The binder covers a surface of cell division protein SepF from Syntrophoarchaeum where a helix lies beside strands and their adjoining loops. This surface combines a nonpolar patch with lysine, arginine and acidic side chains. The binder is a helical minibinder of 65 residues. Every structure and outcome described here comes from computational prediction, and none has been measured.

Target sequence: MVKGFLDKLLNPQARLDEEEYIDLDLAQYEDIMDEEPAALYVKIAELTGVNDLPEVKKEVYNGNIVILDVALVKNDKISMDRTVKELKQVVADVRGDIAMAEHDTVIITPANVKVDRKKLVRKY

Starting binder sequence: SEEMTIEELRAFYNAYPPDVLLEALESPEKLRAFLEENGFSEEEVEFMLANYARVRSFVLIMVPQ

Predicted structure:
């Protein structure tokens, strides 16, 4: 094997700064981490009780979409009523949207995002 | 079957004014009375009552704010 010899011929500048380039990938590493930040996130949550609502509301106020499973709460009338009231208040505050989909799933959106009530793909 | 589909939920929601639905869904007893007054068969009434929480939650979410 002719190591070092080929390396010298193919990349003569690889020998110049061995210690100061220990973090050669730092800028590349940071570019990868910052590459294409999301305009918004879709957050998936399961509601176990009304104590989860502050975190859900915070996400919508921050401009994110929340997909919220309410199956565990729907049979608790008091908790469900409070849940709906609080979610509708957030939606009003941000001028977003709220709708229900299959399987006790609630979709809550921030400003300028609407839930289309028509299904895109027909179910068999 | 035990679970009401989204299509059935939407059909029921669209068949009546929101105010009427909210009053009918205040309790299972009110829902039964409403369904009987509107000519649903006993089998249909029992299906709807088995799905009471799902129908109620759907209507509560979907009515305009």
């Amino acid at each position: 094997m002719v190591k070092g010899f080929l390396d010298k011929l193919l990349n003569p500048q690889a020998r110049l700064d061995e210690e100061e380039y220990i973090d050669l990938d730092l800028a590349q590493y940071e570019d990868i981490m910052d590459e294409e930040p999301a305009a918004l996130y879709v957050k998936i949550a399961e509601l176990t009780g009304v104590n989860d609502l502050p975190e859900v509301k915070k996400e919508v106020y921050n401009g994110n979409i929340v997909i919220l499973d309410v199956a565990l709460v729907k049979n608790d009338k008091i908790s469900m009523d409070r849940t709906v009231k609080e979610l509708k208040q957030v939606v009003a505050d941000v001028r977003g949207d709220i709708a229900m989909a299959e399987h006790d799933t609630v979709i809550i959106t921030p400003a300028n995002v609407k839930v289309d009530r028509k299904k895109l793909v027909r179910k068999y | 079957s035990e679970e009401m589909t989204i299509e059935e939920l939407r059909a029921f929601y669209n068949a009546y004014p929101p105010d009427v639905l909210l009053e009918a869904l205040e309790s299972p007893e009110k829902l039964r009375a409403f369904l009987e007054e509107n000519g649903f068969s006993e089998e249909e009434v029992e299906f709807m009552l088995a799905n009471y929480a799902r129908v109620r939650s759907f209507v509560l979410i979907m009515v305009p704010q």

Each variant is made from, and compared with, the parent sequence, meaning the best design up to that point. All substitutions are in the binder, and residues numbered above 65 belong to the target.

## Variant 1

Ala53Met lengthens a small side chain in the binder's fourth helix that rests against Lys74 and Asn75 in a target loop. The substitution is predicted to be strongly deleterious. No reliable complex emerges, so there are no new contacts to examine. In this parent sequence, methionine may be hard to accommodate beside the loop.

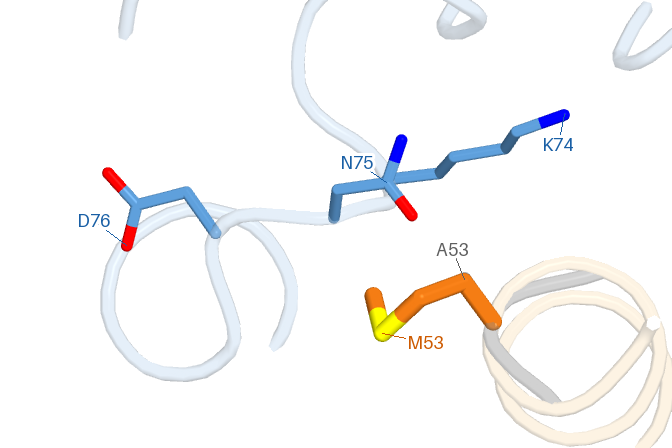
Ala53Met overlaid on the parent pose near target Lys74, Asn75 and Asp76, with the old side chain gray, the new one orange and target residues blue. Throughout, dashed lines are the polar contacts of just the one model drawn; only those that persist from model to model count as bonds in the text.

## Variant 2

In Glu3Asp/Arg10Lys/Arg54Tyr, the original Glu3 grazes target His103, Arg10 hydrogen bonds to the backbone of Arg117, and Arg54 forms a salt bridge with Asp104 while lying near the like-charged Lys74. The combination is predicted to be neutral and is not retained. Asp3 has no stable contact, Lys10 keeps the hydrogen bond, and Tyr54 packs against Met100 and His103. The new packing and relief of repulsion may offset the lost salt bridge.

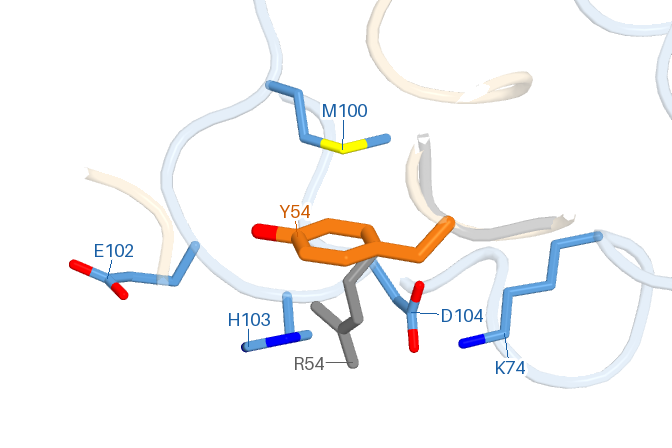
Arg54Tyr with target Lys74, Met100, His103 and Asp104.

## Variant 3

Glu7Leu/Ala53Leu replaces a first-helix glutamate, which pairs with target Lys119 but sits near the acidic Glu102, and the alanine against Lys74 and Asn75. A large deleterious effect is predicted. The binder has no dependable placement. Either the missing charge pair or the added bulk at position 53 could be responsible.

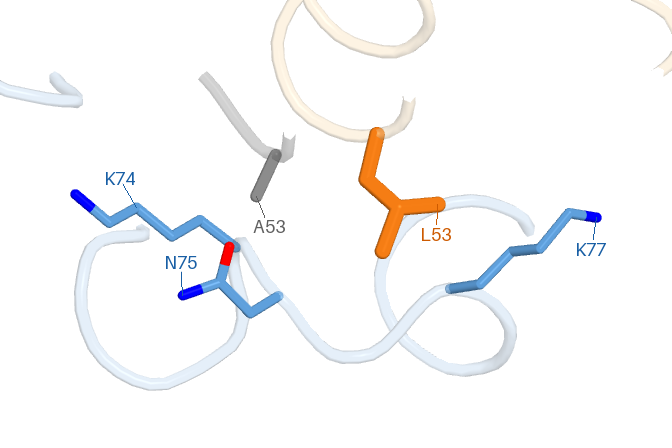
Ala53Leu near target Lys74, Asn75 and Lys77.

## Variant 4

Val63Ala shortens a residue in the binder's C-terminal loop whose backbone hydrogen bonds to target Lys88. The change is predicted to be neutral, and valine stays. Alanine makes the same bond, which suggests that this contact does not need the branched side chain.

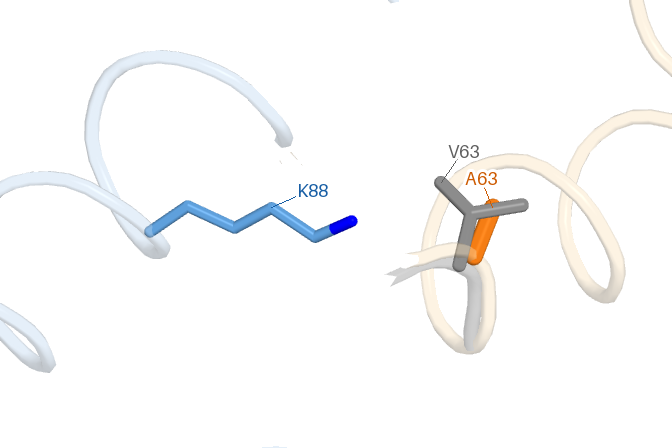
Val63Ala beside target Lys88.

## Variant 5

Ile6Trp places a large aromatic ring in the first helix, where isoleucine packs against the target strand at Ala101 and Glu102. It is predicted to be deleterious. Trp6 keeps both contacts and reaches Lys119, but the binder shifts. Glu3 gains a salt bridge with Lys74, while the Glu26 bond to Lys77 and the packing of Leu60 on Val84 are among the losses. The ring probably fits only by displacing the binder.

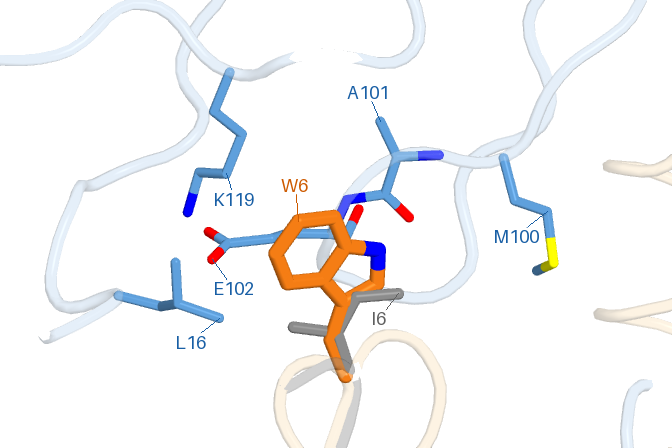
Ile6Trp near target Ala101, Glu102 and Lys119, with the old binder overlaid on the new pose.

## Variant 6

Ile6Val/Glu7Pro/Ser57Gln alters the isoleucine on Ala101 and Glu102, the glutamate paired with Lys119, and a fourth-helix serine that touches target Met80. Together these are predicted to be strongly deleterious. The model cannot place the binder with confidence. Proline removes the charge and may distort the first helix, although its effect is not isolated.

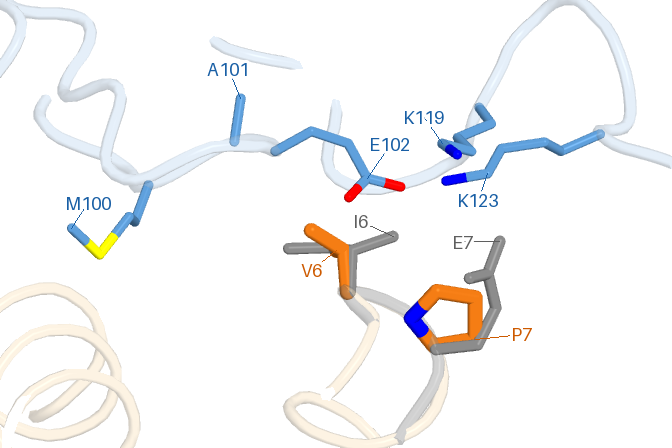
Ile6Val and Glu7Pro overlaid on the parent pose near target Ala101, Glu102 and Lys119.

## Variant 7

Ala53Val/Ser57Asp/Val63Thr changes residues that contact target Lys74 and Asn75, Met80, and Lys88, respectively. The set is predicted to be highly deleterious, leaving no well-defined complex. Aspartate next to nonpolar Met80 is a plausible liability, as is valine, which favors helices less than alanine does.

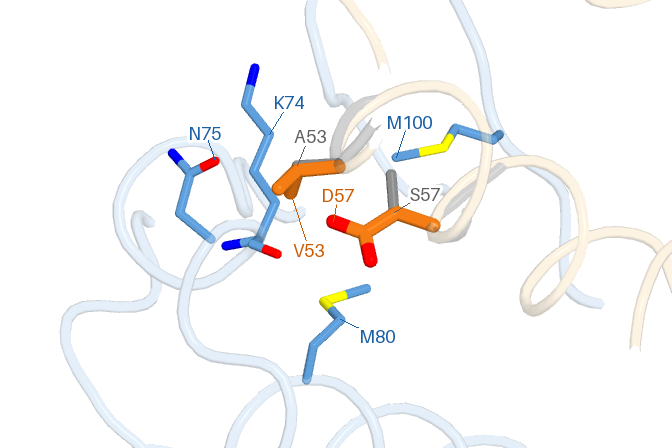
Ala53Val and Ser57Asp overlaid on the parent pose near target Lys74, Asn75, Met80 and Met100.

## Variant 8

Ile6Tyr/Pro18Asp replaces the isoleucine on Ala101 and Glu102 and a second-helix proline with no lasting target contact. The predicted effect is deleterious. Tyr6 keeps the packing and hydrogen bonds to the Met100 backbone, while Asp18 makes no steady contact. Although Glu3 gains a salt bridge with Lys74, Glu7 loses its own with Lys119, and Glu26 releases Lys77. The resemblance to Ile6Trp points tentatively to the ring.

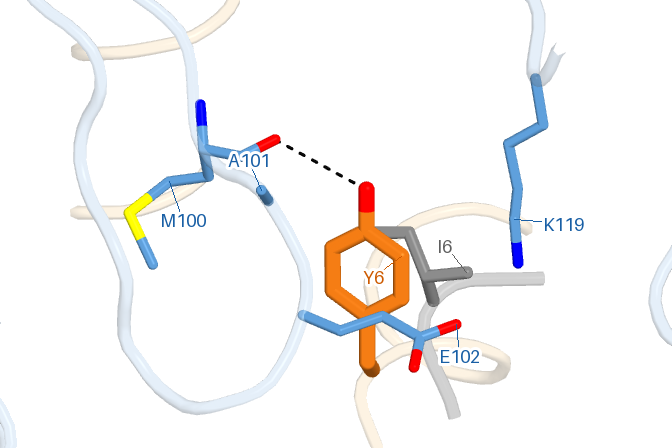
Ile6Tyr with target Met100, Ala101, Glu102 and Lys119.

## Variant 9

Glu26Arg reverses the charge of a second-helix residue whose backbone hydrogen bonds to target Lys77. This single substitution is predicted to be strongly deleterious. No credible bound arrangement remains. Arginine has the same backbone, so its side chain is the likely problem, perhaps through repulsion from Lys77.

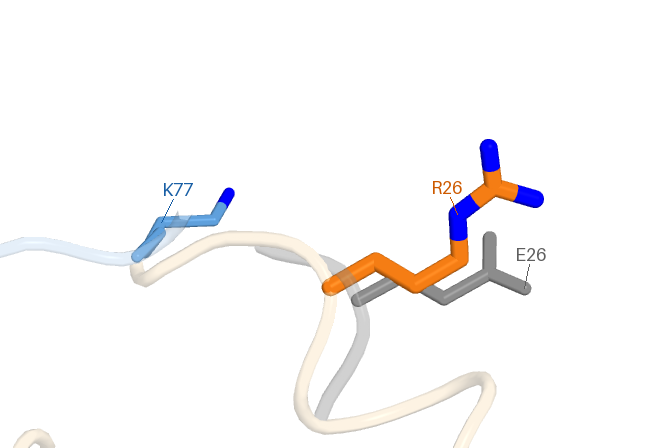
Glu26Arg beside target Lys77.

## Variant 10

Ile6His/Arg10Gln/Ala53Tyr changes the residues that contact target Ala101 and Glu102, the Arg117 backbone, and Lys74 and Asn75, respectively. The variant is predicted to be deleterious. In a shifted pose, His6 keeps its packing, Gln10 has no steady contact, and Tyr53 lies against Lys77. Glu3 and Met62 gain bonds to Lys74 and Arg117, but the Glu7 salt bridge and Glu26 hydrogen bond disappear. A ring at position 6 again accompanies these rearrangements, though all three substitutions may contribute.

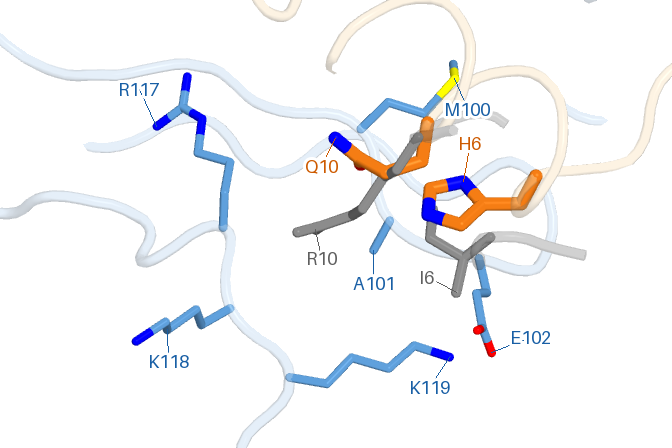
Ile6His and Arg10Gln near target Ala101, Glu102, Arg117 and Lys119.

## Variant 11

In Tyr16Phe/Leu60Lys/Ile61Glu, the original Tyr16 is a loop residue without stable target contact. Leu60 packs on Val84, Ile61 sits among Val84, Ile98, Ala99, Met100 and Val106, and both hydrogen bond to Lys88 through their backbones. The prediction is strongly deleterious, with no reliable pose. The likeliest cause is the cost of stripping water from charged side chains to place them on a nonpolar patch.

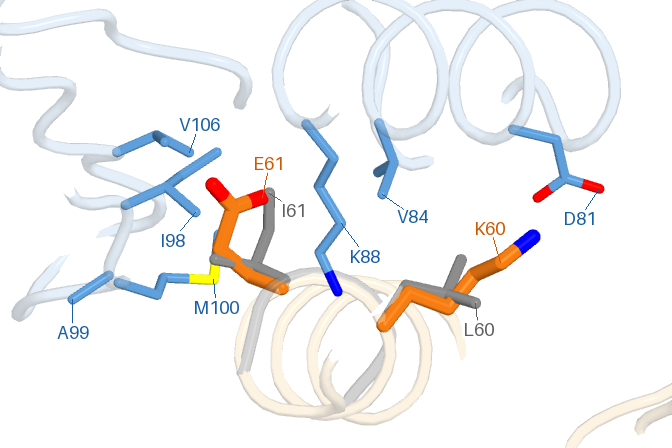
Leu60Lys and Ile61Glu overlaid on the parent pose near target Val84, Lys88, Ile98, Met100 and Val106.

## Variant 12

Glu3Tyr replaces an acidic residue in the binder's N-terminal loop that only brushes target His103. It is predicted to be deleterious. Tyr3 hydrogen bonds to both the side chain and backbone of His103, the Ile6 backbone bonds to Glu102, and Ser57 moves from Met80 to Met100. These mostly added contacts do not explain the outcome.

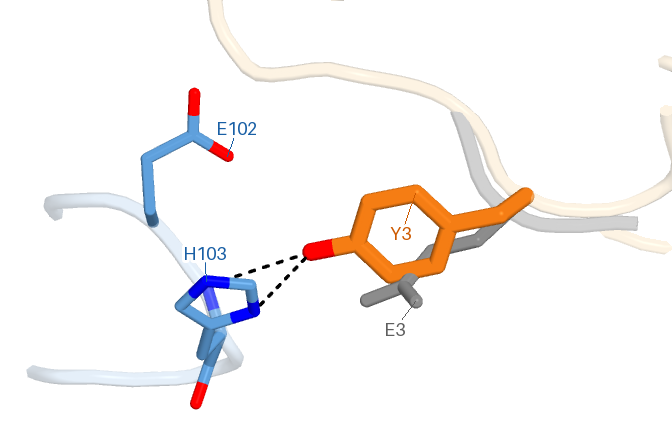
Ile6's N-terminal neighbor position is not the subject here: the view shows Glu3Tyr with target Glu102 and His103.

## Variant 13

Ile6Arg/Arg54Ile/Leu60Ala replaces the isoleucine on Ala101 and Glu102, the arginine paired with Asp104, and the leucine on Val84. The three are predicted to be severely deleterious, and the binder's position becomes uncertain. Loss of the Arg54 salt bridge was tolerated in variant 2, so suspicion also falls on reduced packing at position 60 and on Arg6 near the like-charged Lys119.

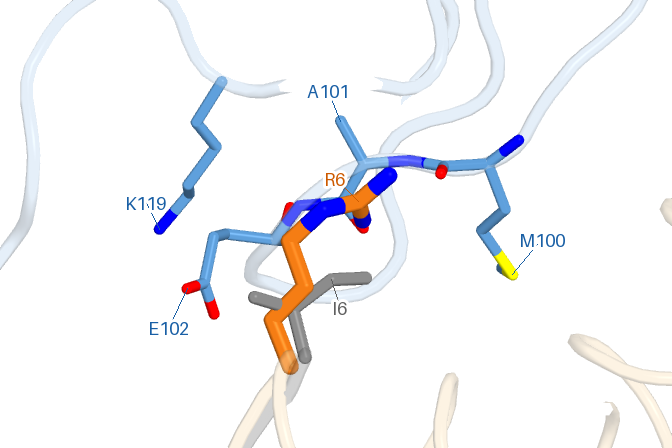
Ile6Arg overlaid on the parent pose near target Ala101, Glu102 and Lys119.

## Variant 14

Ile6Thr/Met62Ser puts small polar residues in place of the isoleucine on Ala101 and Glu102 and a fourth-helix methionine on target Ala99 and Met100. The pair is predicted to be beneficial and enters the parent sequence. Thr6 keeps the packing and hydrogen bonds to Glu102 through both its backbone and side chain, whereas Ser62 only skims Lys88. Glu3 gains a bond to the His103 backbone, and Arg54 is no longer near Lys74. Threonine probably suits this site by combining a compact, branched shape with a hydroxyl, but Ser62 may share the credit.

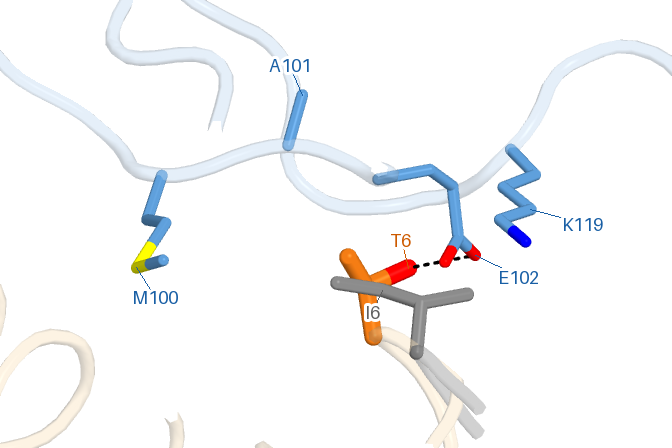
Ile6Thr with target Met100, Ala101, Glu102 and Lys119.

## Variant 15

Arg54Leu/Arg56Ala removes two charges from the fourth helix. Arg54 now forms salt bridges with target Glu102 and Asp104 and bonds to the Ala101 backbone, while Arg56 packs on Lys77 and pairs with Asp81. The substitutions are predicted to be strongly deleterious. No trustworthy complex results, plausibly because the helix loses its charge pairing with the target's helix and strand region at once.

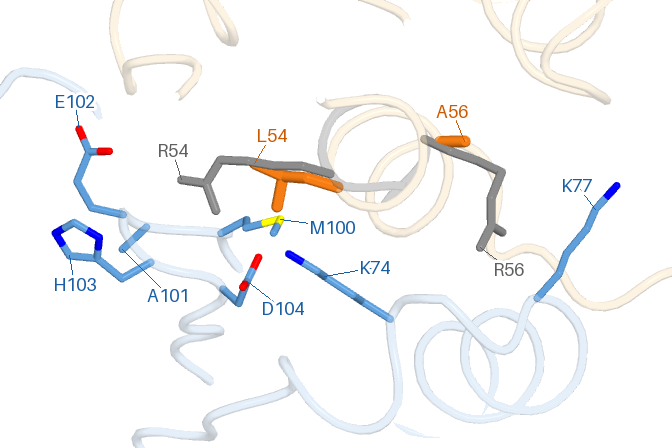
Arg54Leu and Arg56Ala overlaid on the parent pose near target Lys77, Ala101, Glu102 and Asp104.

## Variant 16

Val63Glu introduces a negative charge at the residue whose backbone bonds to target Lys88. A deleterious effect is predicted. Glu63 keeps that bond but forms no salt bridge with the lysine. Ile61 loses its own bond to Lys88, and Arg54 loses its Ala101 bond and Glu102 packing. Unlike alanine, glutamate may disturb how the end of the helix sits.

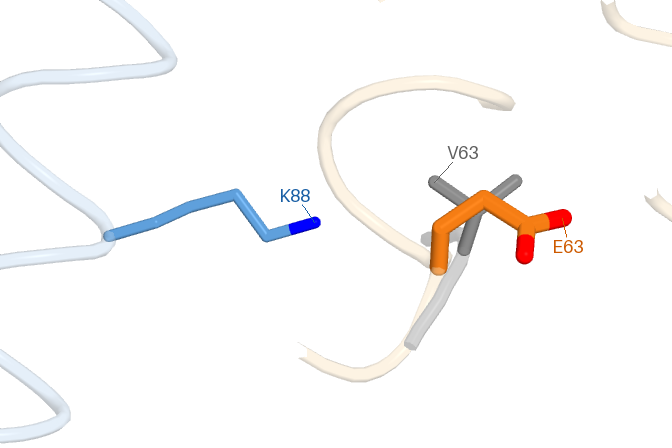
Val63Glu beside target Lys88.

## Variant 17

Ala53Met is tested again, now with Thr6 and Ser62 present and the alanine still against Lys74 and Asn75. Here it is predicted to be beneficial, and it is carried forward. Met53 packs on target Lys77, and Glu3 exchanges its His103 bond for a salt bridge with Lys74, while Arg54 gives up its Ala101 bond and Glu102 packing. The flexible methionine probably suits the lysine's hydrocarbon stem. The contrast with variant 1 implies a dependence on Thr6, Ser62 or both, perhaps because they steady the complex.

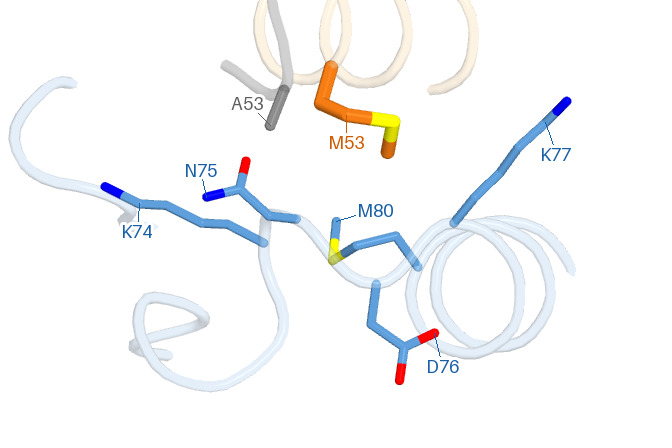
Ala53Met with target Lys74, Asn75, Lys77 and Met80.

## Variant 18

Glu7Asp/Pro18Val/Ser57Thr changes the glutamate between Lys119 and Glu102, the proline without target contact, and the serine that now lightly touches Met80 and Met100. The combination is predicted to be beneficial and becomes the parent sequence. Asp7 keeps the Lys119 salt bridge without approaching Glu102, Thr57 packs on Met100, and Thr6 gains a hydrogen bond to Lys119. Val18 has no steady contact, and Glu3 and Ile61 release Lys74 and Met100, respectively. Less repulsion from the shorter acid and packing by the threonine methyl are both plausible, unseparated causes.

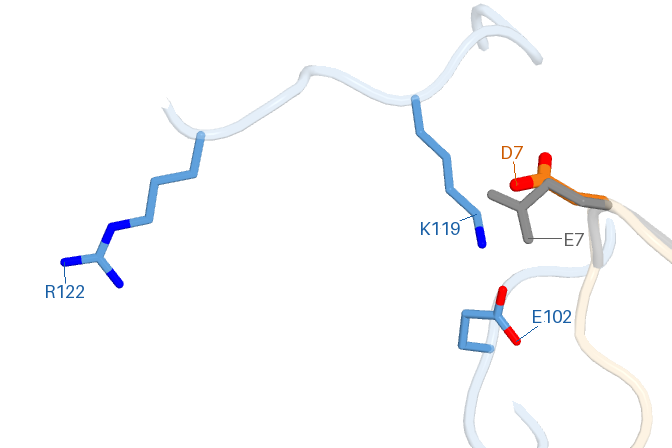
Glu7Asp with target Glu102, Lys119 and Arg122.

## Variant 19

Glu3Asp/Glu26Gln shortens the glutamate now near the like-charged target Asp104 and removes the charge from the residue whose backbone bonds to Lys77. The result is predicted to be neutral, so the parent sequence stands. Asp3 has no stable contact and Gln26 keeps the bond, while Arg54 loses its Glu102 salt bridge and approaches Lys74. A negative charge at position 26 appears dispensable.

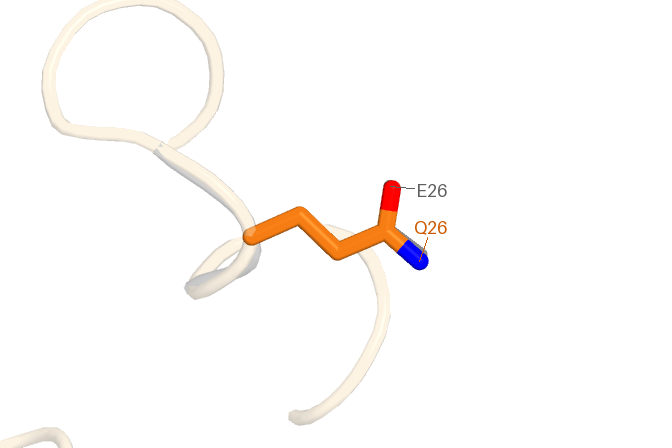
Close-up of Glu26Gln, with no target residue near enough to be drawn.

## The resulting interface

The best design is variant 18, which carries Ile6Thr/Glu7Asp/Pro18Val/Ala53Met/Ser57Thr/Met62Ser. It is predicted to be a large improvement on the starting binder, with a confidently modelled interface.

Final binder sequence: SEEMTTDELRAFYNAYPVDVLLEALESPEKLRAFLEENGFSEEEVEFMLANYMRVRTFVLISVPQ

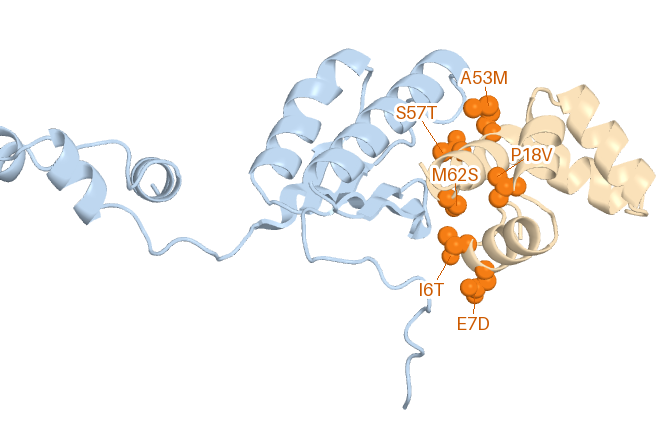
The final complex, with the target pale blue, the binder pale orange and side chains that differ from the start as orange spheres.

On this target, the predictions favor a fourth helix that covers the nonpolar patch, with Ile61 on Val84, Ile98, Ala99 and Val106, and with Thr57 and Phe58 on Met100. Arg54 and Arg56 flank this packing and pair with the target's Glu102, Asp104 and Asp81. Methionine at position 53 is favored against Lys77, but only once Thr6 and Ser62 are in place.

In the first helix, the predictions favor a compact hydroxyl-bearing residue at position 6, a short acid at position 7 facing Lys119, and arginine or lysine at position 10 for the Arg117 backbone. The preferences at positions 6, 7 and 57 rest on combined substitutions. Positions 26, 60 and 63 supply backbone hydrogen bonds to Lys77 or Lys88, with glutamine tolerated at 26 and alanine at 63.

The predictions argue against aromatic rings at position 6, tyrosine at 3, arginine at 26 and glutamate at 63. They also disfavor charging positions 60 and 61 together or removing both Arg54 and Arg56.